# Swaps in an antibody Fv against a PepSY domain-containing protein

Target, a PepSY domain-containing protein from Novosphingobium: MAVPALAQADRFAADPRLDNKADSYGVSSRQAAHKCVAAAEDAAKTARFTGVEVIGIKTVERKSDGYEIEGWIRVSGGGPEWRDNAPARGSFECEISRGKIVDLDFDEISGL

Starting Fv, with VH and VL each numbered sequentially: VH: EVQLEESGPELVRPGTSVKISCKASGYTFTSYHTGWVKQRPGHGFEWIGDIFVKVLFVTNNEKFRGKAILTADTSSSTAYMQLSSLTSEDSAVYFCARLNRKIGELDYWGQGTSVTVSS VL: DIVLTQAAFSNPVTLGASASISCRSSKSLQDDDGNTYLYWYLQKPGQSPQLLIYQASNRFSGAPDRFSGSGSGTDFTLRISRVEAEDVGVYYCAQNLRVPYTFGGGTKLEIK

A model of the two together, with the target as the first chain:
Amino acid sequence: MAVPALAQADRFAADPRLDNKADSYGVSSRQAAHKCVAAAEDAAKTARFTGVEVIGIKTVERKSDGYEIEGWIRVSGGGPEWRDNAPARGSFECEISRGKIVDLDFDEISGL
Amino acid sequence: EVQLEESGPELVRPGTSVKISCKASGYTFTSYHTGWVKQRPGHGFEWIGDIFVKVLFVTNNEKFRGKAILTADTSSSTAYMQLSSLTSEDSAVYFCARLNRKIGELDYWGQGTSVTVSS
Amino acid sequence: DIVLTQAAFSNPVTLGASASISCRSSKSLQDDDGNTYLYWYLQKPGQSPQLLIYQASNRFSGAPDRFSGSGSGTDFTLRISRVEAEDVGVYYCAQNLRVPYTFGGGTKLEIK
Repeated sequence: MAVPALAQADRFAADPRLDNKADSYGVSSRQAAHKCVAAAEDAAKTARFTGVEVIGIKTVERKSDGYEIEGWIRVSGGGPEWRDNAPARGSFECEISRGKIVDLDFDEISGL
Repeated sequence: EVQLEESGPELVRPGTSVKISCKASGYTFTSYHTGWVKQRPGHGFEWIGDIFVKVLFVTNNEKFRGKAILTADTSSSTAYMQLSSLTSEDSAVYFCARLNRKIGELDYWGQGTSVTVSS
Repeated sequence: DIVLTQAAFSNPVTLGASASISCRSSKSLQDDDGNTYLYWYLQKPGQSPQLLIYQASNRFSGAPDRFSGSGSGTDFTLRISRVEAEDVGVYYCAQNLRVPYTFGGGTKLEIK
């Protein structure tokens, strides 16, 4: 049974690249990943995709003032191609600086 | 020249809503966060939150969650803040400002919008 | 939340003299790389705030060179050499090391 936004946090609870160790800005890699996942899914929903799911974390890179999170995302719905319910898969790249998303880009998903 | 032009003063009744606009010019609106700050006479400044316009992602001060809703229209280079369920505590001057990532802070500010909530 | 404390009024100064305004933070504003996220604003009567000093000691574009900032960790000072009549207003310190961003209560510059 899926649970709200906290379940997304729990969904990545065992990922060895994420921890709860806060940086100098009070932000852990786990918190950064949760923000990036939420933002990626929100952006896809705003682009009118109806099936949106971040399916995994690809990379976690610590930067001097934050993090760069890459993840895998799956979307569906919206166009003639998606009327057969085939999912489209791609990636996102999210940059966190002192607890705030400062960049978010997608790759291999048309419409994003 | 960087400019942020806010909408005019509002005189409103308790329990209603108001929406303040902030039109940006002189810079690439989608490349910056737009922040909002409340100033009450004698109470200093309170940061309300900001919106990263590129992807319309909002970071709220928890104190204002549910009170202030931040949005933006990229086609008109305009940020908006809607204040709901107004009370006398919401009477204030509200500023929008641009977050400059290089210096890490709000560098250019709008002229402020006065909101007066009266019965 | 990080609390910034300022006295409500400066010690009165005569035109042409120096003034100092203090700000104390409840927590260190310095990160592991030595950057300090303390900022100074001036709000002149009837105007919006203008940024004077960023990251504790750097003068923002357009700020007169008689303004300088110093301090680290939790204790910070804005110094105004050769105070002029147009310097009248309220001076605020601000931090954005951590969300929520916070401001000091402001110090009104008094000229006598």

All structures and binding outcomes here were predicted by a model rather than measured.

## Mutant 1: VH F52Y

In the prediction, VH F52Y seemed to hurt binding badly. VH Phe52, in CDR-H2, had rested against target strand residues Ile101, Val102 and Asp103. Tyrosine added only a hydroxyl, yet the mutant could not be placed reliably, leaving no contacts to explain the loss.

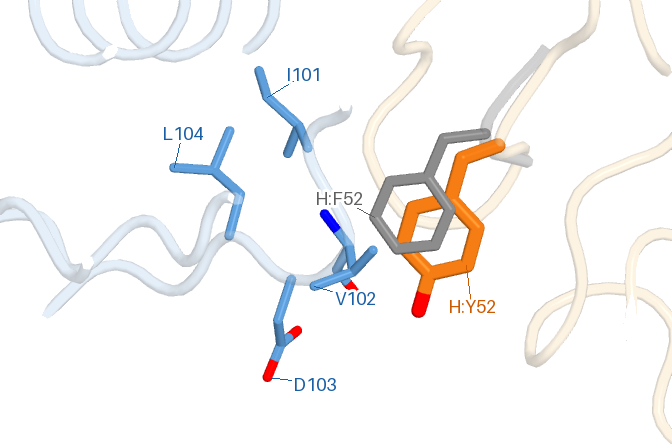
VH F52Y overlaid on the earlier pose, with the old side chain gray, the new one orange and target Ile101 to Leu104 blue. Here and below, any dashes link polar atoms that lie close in one sampled model; the text counts only contacts that most of the models share.

## Mutant 2: VL Y37K and R98A

With VL Y37K and R98A, modelled binding fell far below that of the starting design. VL Tyr37 in CDR-L1 had touched target Tyr25 and Arg98, and VL Arg98 in CDR-L3 had also met that tyrosine. No dependable complex emerged, perhaps because packing against these target loops was lost.

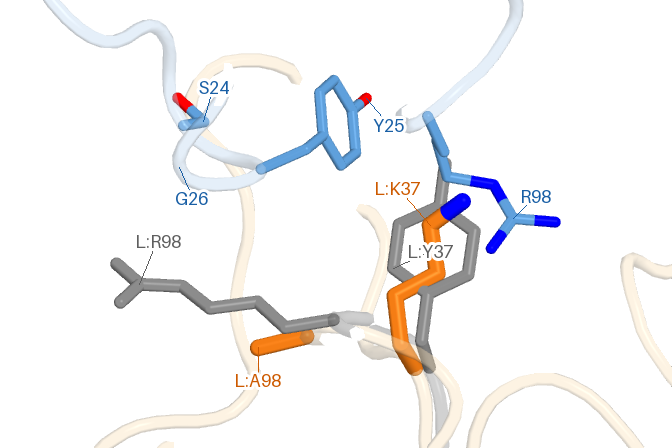
VL Y37K and R98A overlaid on the earlier pose, near target Ser24, Tyr25 and Arg98.

## Mutant 3: VH F57W and R101K

The prediction for VH F57W with R101K was a gain in binding, making this the best design so far. In CDR-H2, VH Trp57 kept phenylalanine's contacts with target Ala39 and Ile101 and also reached Ala38 on the helix. In CDR-H3, VH Lys101 still touched target Val102 but lacked arginine's salt bridge to Glu95.

Elsewhere, VH Val55, VH Thr59 and VL Leu97 gained contacts, while CDR-L1 lost hydrogen bonds to target Ser24 and Tyr25. The larger ring may have covered the helix's small side chains better, but neither swap was tested alone.

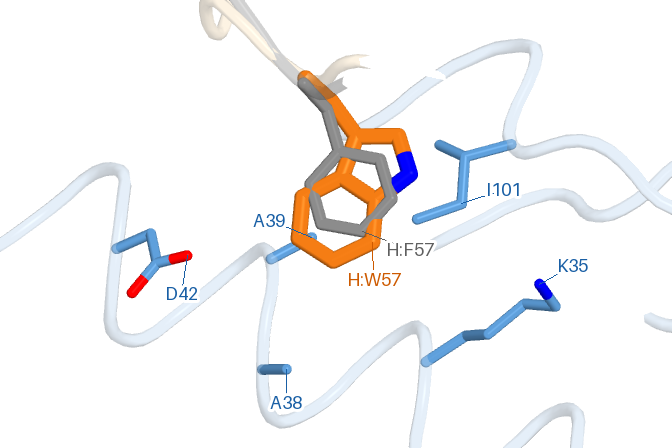
VH F57W beside target Lys35, Ala38, Ala39, Asp42 and Ile101.

## Mutant 4: VH F52Y and VL L97F

The computed effect of VH F52Y with VL L97F was strongly unfavorable. VH Phe52 had lain against target Val102 and Asp103. VL Leu97, in CDR-L3, had touched target Tyr25 while its backbone hydrogen-bonded to target Arg98. The model found no convincing arrangement, so each swap's share was unclear.

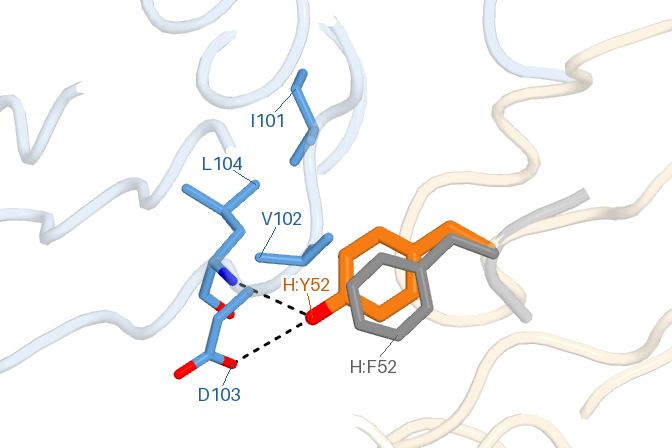
VH F52Y beside target Ile101 to Leu104.

## Mutant 5: VH D50K

The predicted affinity of VH D50K was much lower than that of the best design so far. VH Asp50, in CDR-H2, had formed a salt bridge with target Lys100. The mutant had no reliable placement, plausibly because the swap set two positive charges face to face.

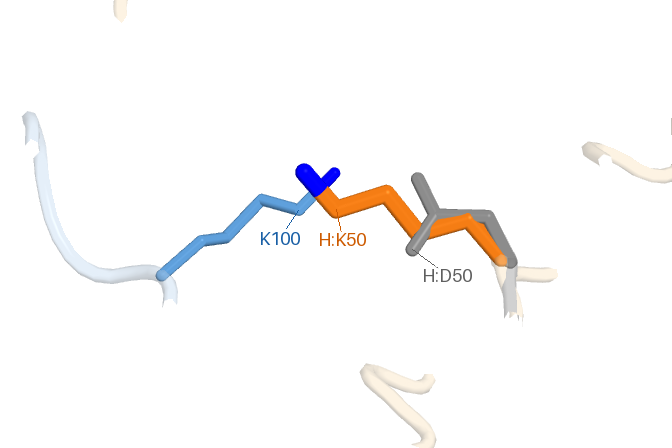
VH D50K overlaid on the earlier pose, near target Lys100.

## Mutant 6: VH H33F and VL R98V

VH H33F with VL R98V tightened the binder's modelled hold, and both swaps were carried forward. In CDR-H1, VH His33 had hydrogen-bonded to the backbone of target Ile101, whereas phenylalanine lay against target Lys100 and Val102. VL Val98 kept arginine's contact with target Tyr25 but lost its bond to the Ser24 backbone. Nonpolar packing may have outweighed the two hydrogen bonds, though the gain could be credited only to the pair.

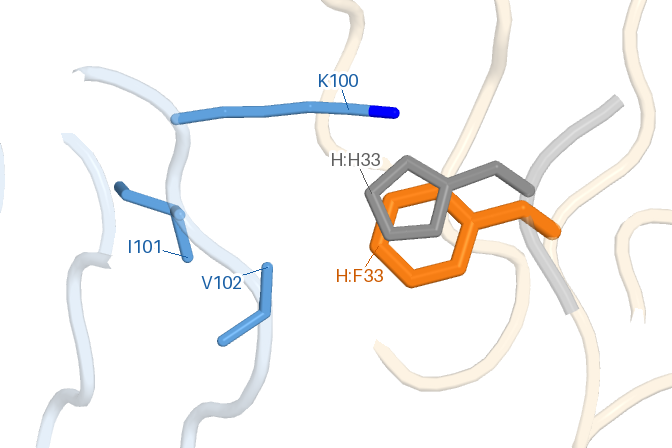
VH H33F beside target Lys100, Ile101 and Val102.

## Mutant 7: VH F33Y and VL L97F

VH F33Y with VL L97F appeared to damage predicted binding severely. VH Phe33 had covered target Lys100 and Val102, and VL Leu97 had fitted against target Tyr25 and Arg98. Either the added hydroxyl or the bulkier ring might have crowded its site, but there was no trustworthy structure to check.

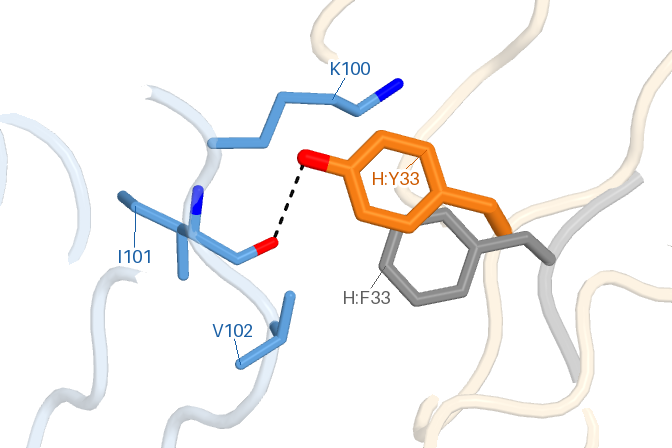
VH F33Y beside target Lys100, Ile101 and Val102.

## Mutant 8: VL D31E

According to the model, binding dropped sharply after VL D31E. VL Asp31, in CDR-L1, had only grazed target Tyr25, while the longer glutamate leaned on it and formed a hydrogen bond. VH Phe52 also reached target Leu104, but VL Asp33 lost its bond to target Ser64. The extra length may have unsettled the loop, so new contacts were no guarantee of improvement.

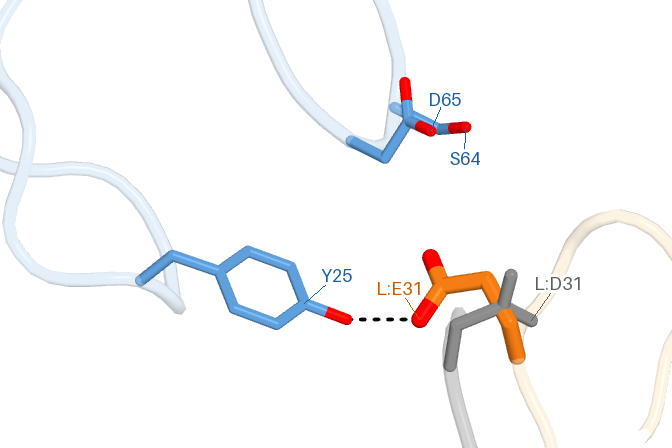
VL D31E beside target Tyr25, Ser64 and Asp65.

## Mutant 9: VH F33H and K101R

The computed verdict on VH F33H with K101R was a loss of binding. Both swaps restored starting residues. VH His33 touched target Val102 but no longer Lys100. VH Arg101 traded lysine's bond to the target Val102 backbone for packing there and salt bridges to Glu95 and Asp103. Those bridges may have earned little, since exposed charges are already well served by water.

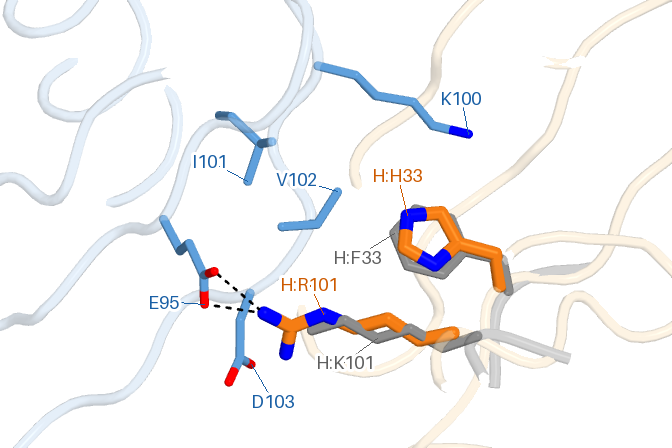
VH F33H and K101R beside target Glu95 and Lys100 to Asp103.

## Mutant 10: VL Y101F

VL Y101F had a highly unfavorable effect on predicted binding. VL Tyr101, in CDR-L3, had hydrogen-bonded to target Lys100, which phenylalanine could only rest against. VL Val99 gained a contact with that lysine, but VH Phe33, Lys54 and Val55 lost contacts with target Lys100, Asp103 and Ala43, respectively. The hydroxyl probably helped position the lysine and the interface around it.

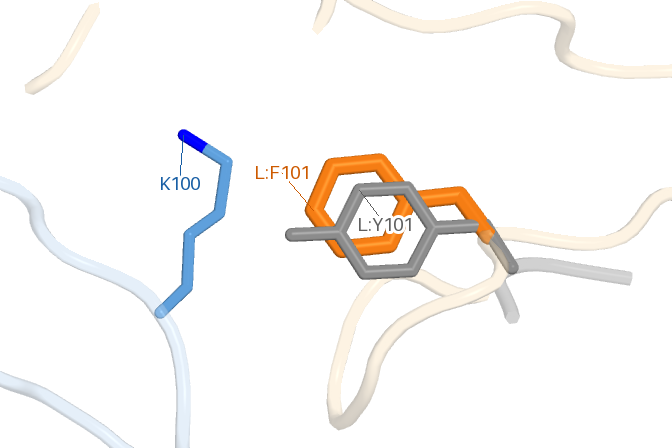
VL Y101F beside target Lys100.

## Mutant 11: VL Y37M

The modelled affinity of VL Y37M was higher, and it became the best design so far. VL Tyr37 had packed against and hydrogen-bonded to target Arg98, which methionine scarcely reached. However, VL Asp31 now met target Asp65, and VL Asp32 gained packing and a backbone hydrogen bond with target Tyr25. The flexible, uncharged side chain may have let CDR-L1 settle closer.

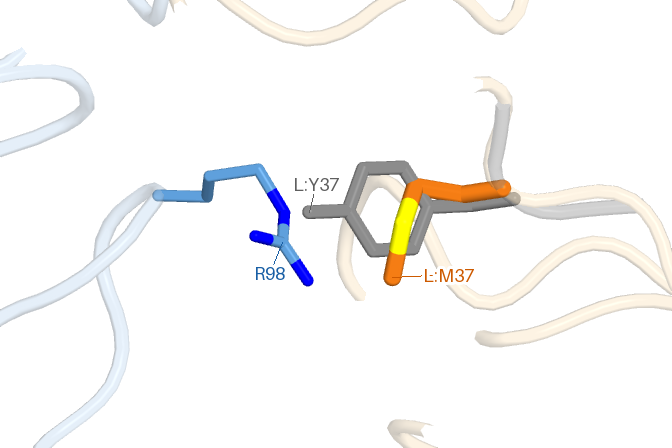
VL Y37M beside target Arg98.

## Mutant 12: VL M37Y and N96D

VL M37Y with N96D left the predicted hold far looser, with no credible placement. The first swap undid the preceding gain. The second put a charge at VL Asn96 in CDR-L3, whose backbone had hydrogen-bonded to target Arg98. Their effects could not be separated.

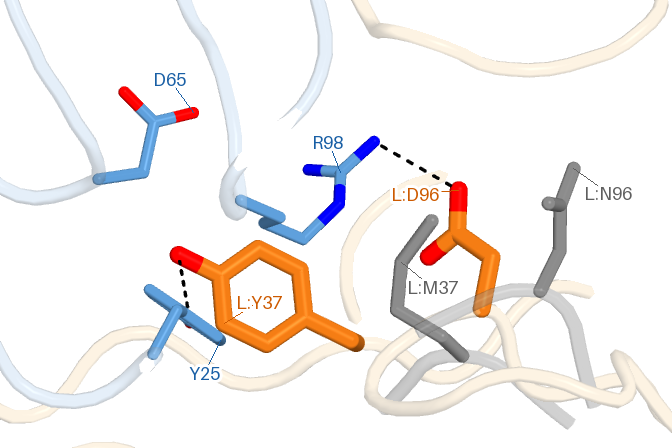
VL M37Y and N96D beside target Tyr25, Asp65 and Arg98.

## Mutant 13: VH G104L and VL N96D

VH G104L with VL N96D seemed very harmful to modelled binding. VH Gly104, in CDR-H3, had made no lasting target contact, whereas VL Asn96 had bonded to target Arg98. The complex was too uncertain to read. Leucine may have strained a loop that needed glycine's flexibility, or the new charge may have been poorly accommodated.

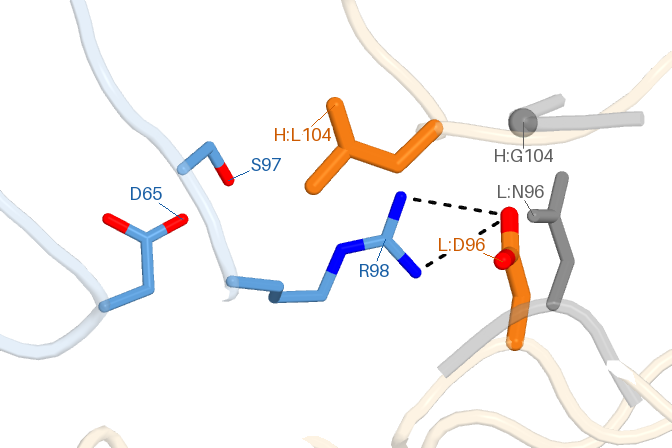
VH G104L and VL N96D beside target Asp65, Ser97 and Arg98.

## Mutant 14: VL N96D and L97F

After VL N96D and L97F, computed binding moved steeply downward. Both original residues had bonded to target Arg98 through their backbones, and the mutant found no well-defined position. Such bonds depend on loop shape, which either swap might have altered. Each had now appeared in three large losses, though never alone.

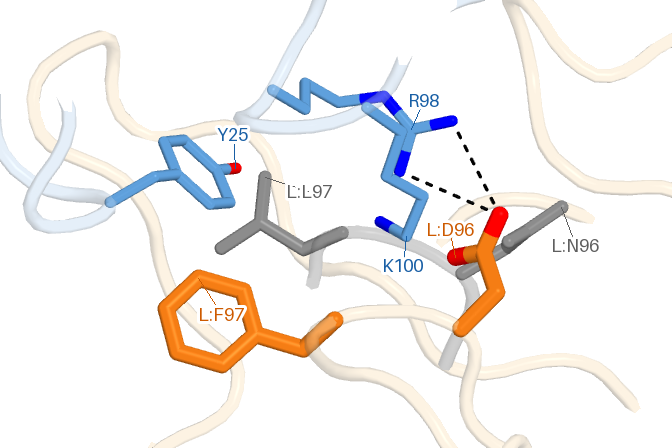
VL N96D and L97F beside target Tyr25, Arg98 and Lys100.

## Mutant 15: VH F52I and K54Q

The model's call for VH F52I with K54Q was a large loss of binding. In CDR-H2, VH Phe52 had rested on target Asp103, and VH Lys54 had formed salt bridges with target Asp103 and Asp105. No reliable complex remained. Neutral glutamine cannot make those bridges, although losing the ring may also have mattered.

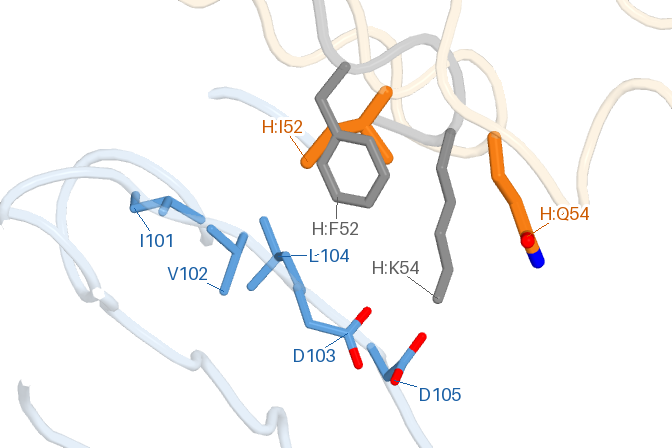
VH F52I and K54Q beside target Ile101 to Asp105.

## Mutant 16: VH F52Y

On the best design so far, VH F52Y had essentially no predicted effect and was not kept. Tyrosine preserved the packing against target Asp103 and added a hydrogen bond to it. The same swap had been very costly in the starting design, so its effect apparently depended on the other residues present.

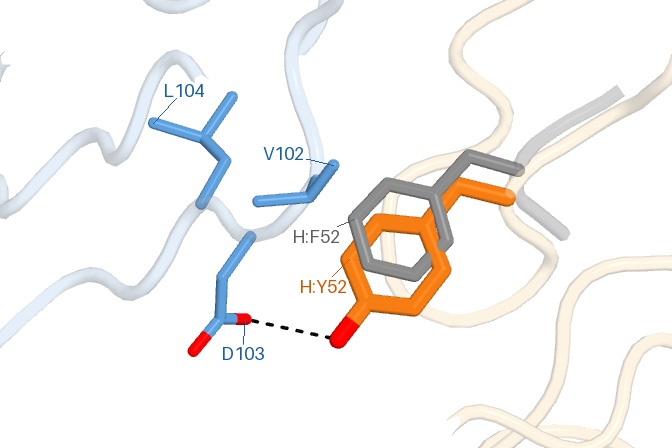
VH F52Y beside target Val102, Asp103 and Leu104.

## Mutant 17: VH F33H and VL D31E

With VH F33H and VL D31E, expected affinity was far below that of the best design so far. VH His33 kept the packing against target Lys100 and Val102 and bonded to the Ile101 backbone. VL Glu31 exchanged packing against target Asp65 for a salt bridge with target Arg98, while staying near Asp65's like charge. VL Asp32 and Asp33 lost hydrogen bonds to target Asp65 and Ser64, suggesting a loop disturbance like that in mutant 8.

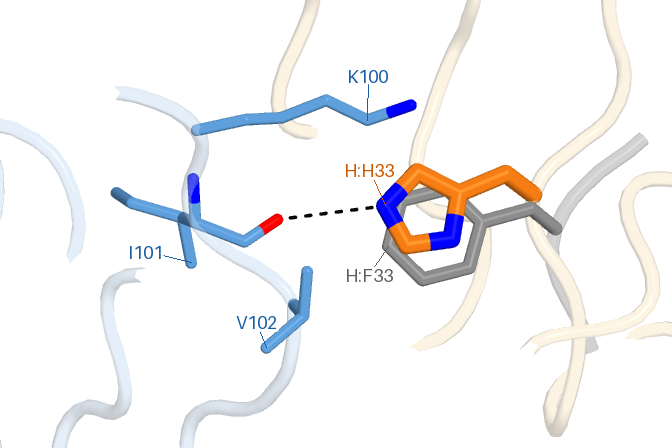
VH F33H beside target Lys100, Ile101 and Val102.

## The final design

Mutant 11 was the best overall, carrying VH H33F, F57W and R101K with VL Y37M and R98V. It was predicted to bind far better than the start, with moderate confidence in its interface.

Final sequence: VH: EVQLEESGPELVRPGTSVKISCKASGYTFTSYFTGWVKQRPGHGFEWIGDIFVKVLWVTNNEKFRGKAILTADTSSSTAYMQLSSLTSEDSAVYFCARLNKKIGELDYWGQGTSVTVSS VL: DIVLTQAAFSNPVTLGASASISCRSSKSLQDDDGNTMLYWYLQKPGQSPQLLIYQASNRFSGAPDRFSGSGSGTDFTLRISRVEAEDVGVYYCAQNLVVPYTFGGGTKLEIK

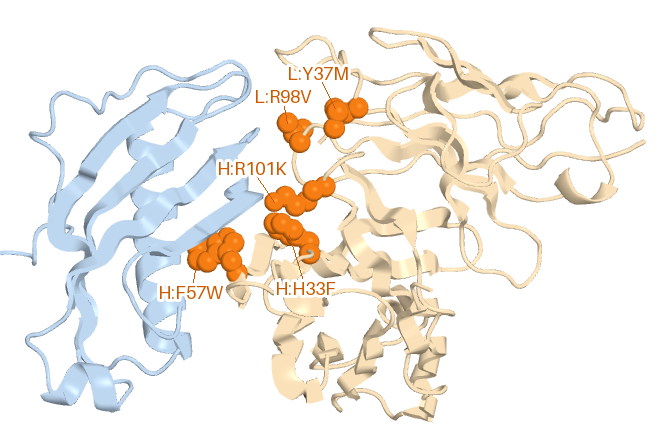
The final complex, with the target pale blue, the binder pale orange and side chains changed from the start as orange spheres.

## What this target wanted from a binder

The predictions favored complementary partners along the target strand from Lys100 to Asp105. Target Lys100 was met by an acid at VH 50 and a tyrosine hydroxyl at VL 101, both supported by single swaps. A positive VH Lys54 faced the strand's two aspartates, and VH 52 finally accepted either phenylalanine or tyrosine. VH Phe33 on the strand and VH Trp57 against the helix were favored in their respective pairings with VL Val98 and VH Lys101.

At the target loops, the predictions favored a short aspartate at VL 31, methionine over tyrosine at VL 37, and keeping VL Asn96 and Leu97 against target Arg98. They argued against reversing the charge at VH 50, removing the VL 101 hydroxyl or lengthening VL 31. Combinations containing VL N96D, VL L97F or VH K54Q also fared poorly, and an added hydrogen bond or salt bridge was no assurance of better predicted binding.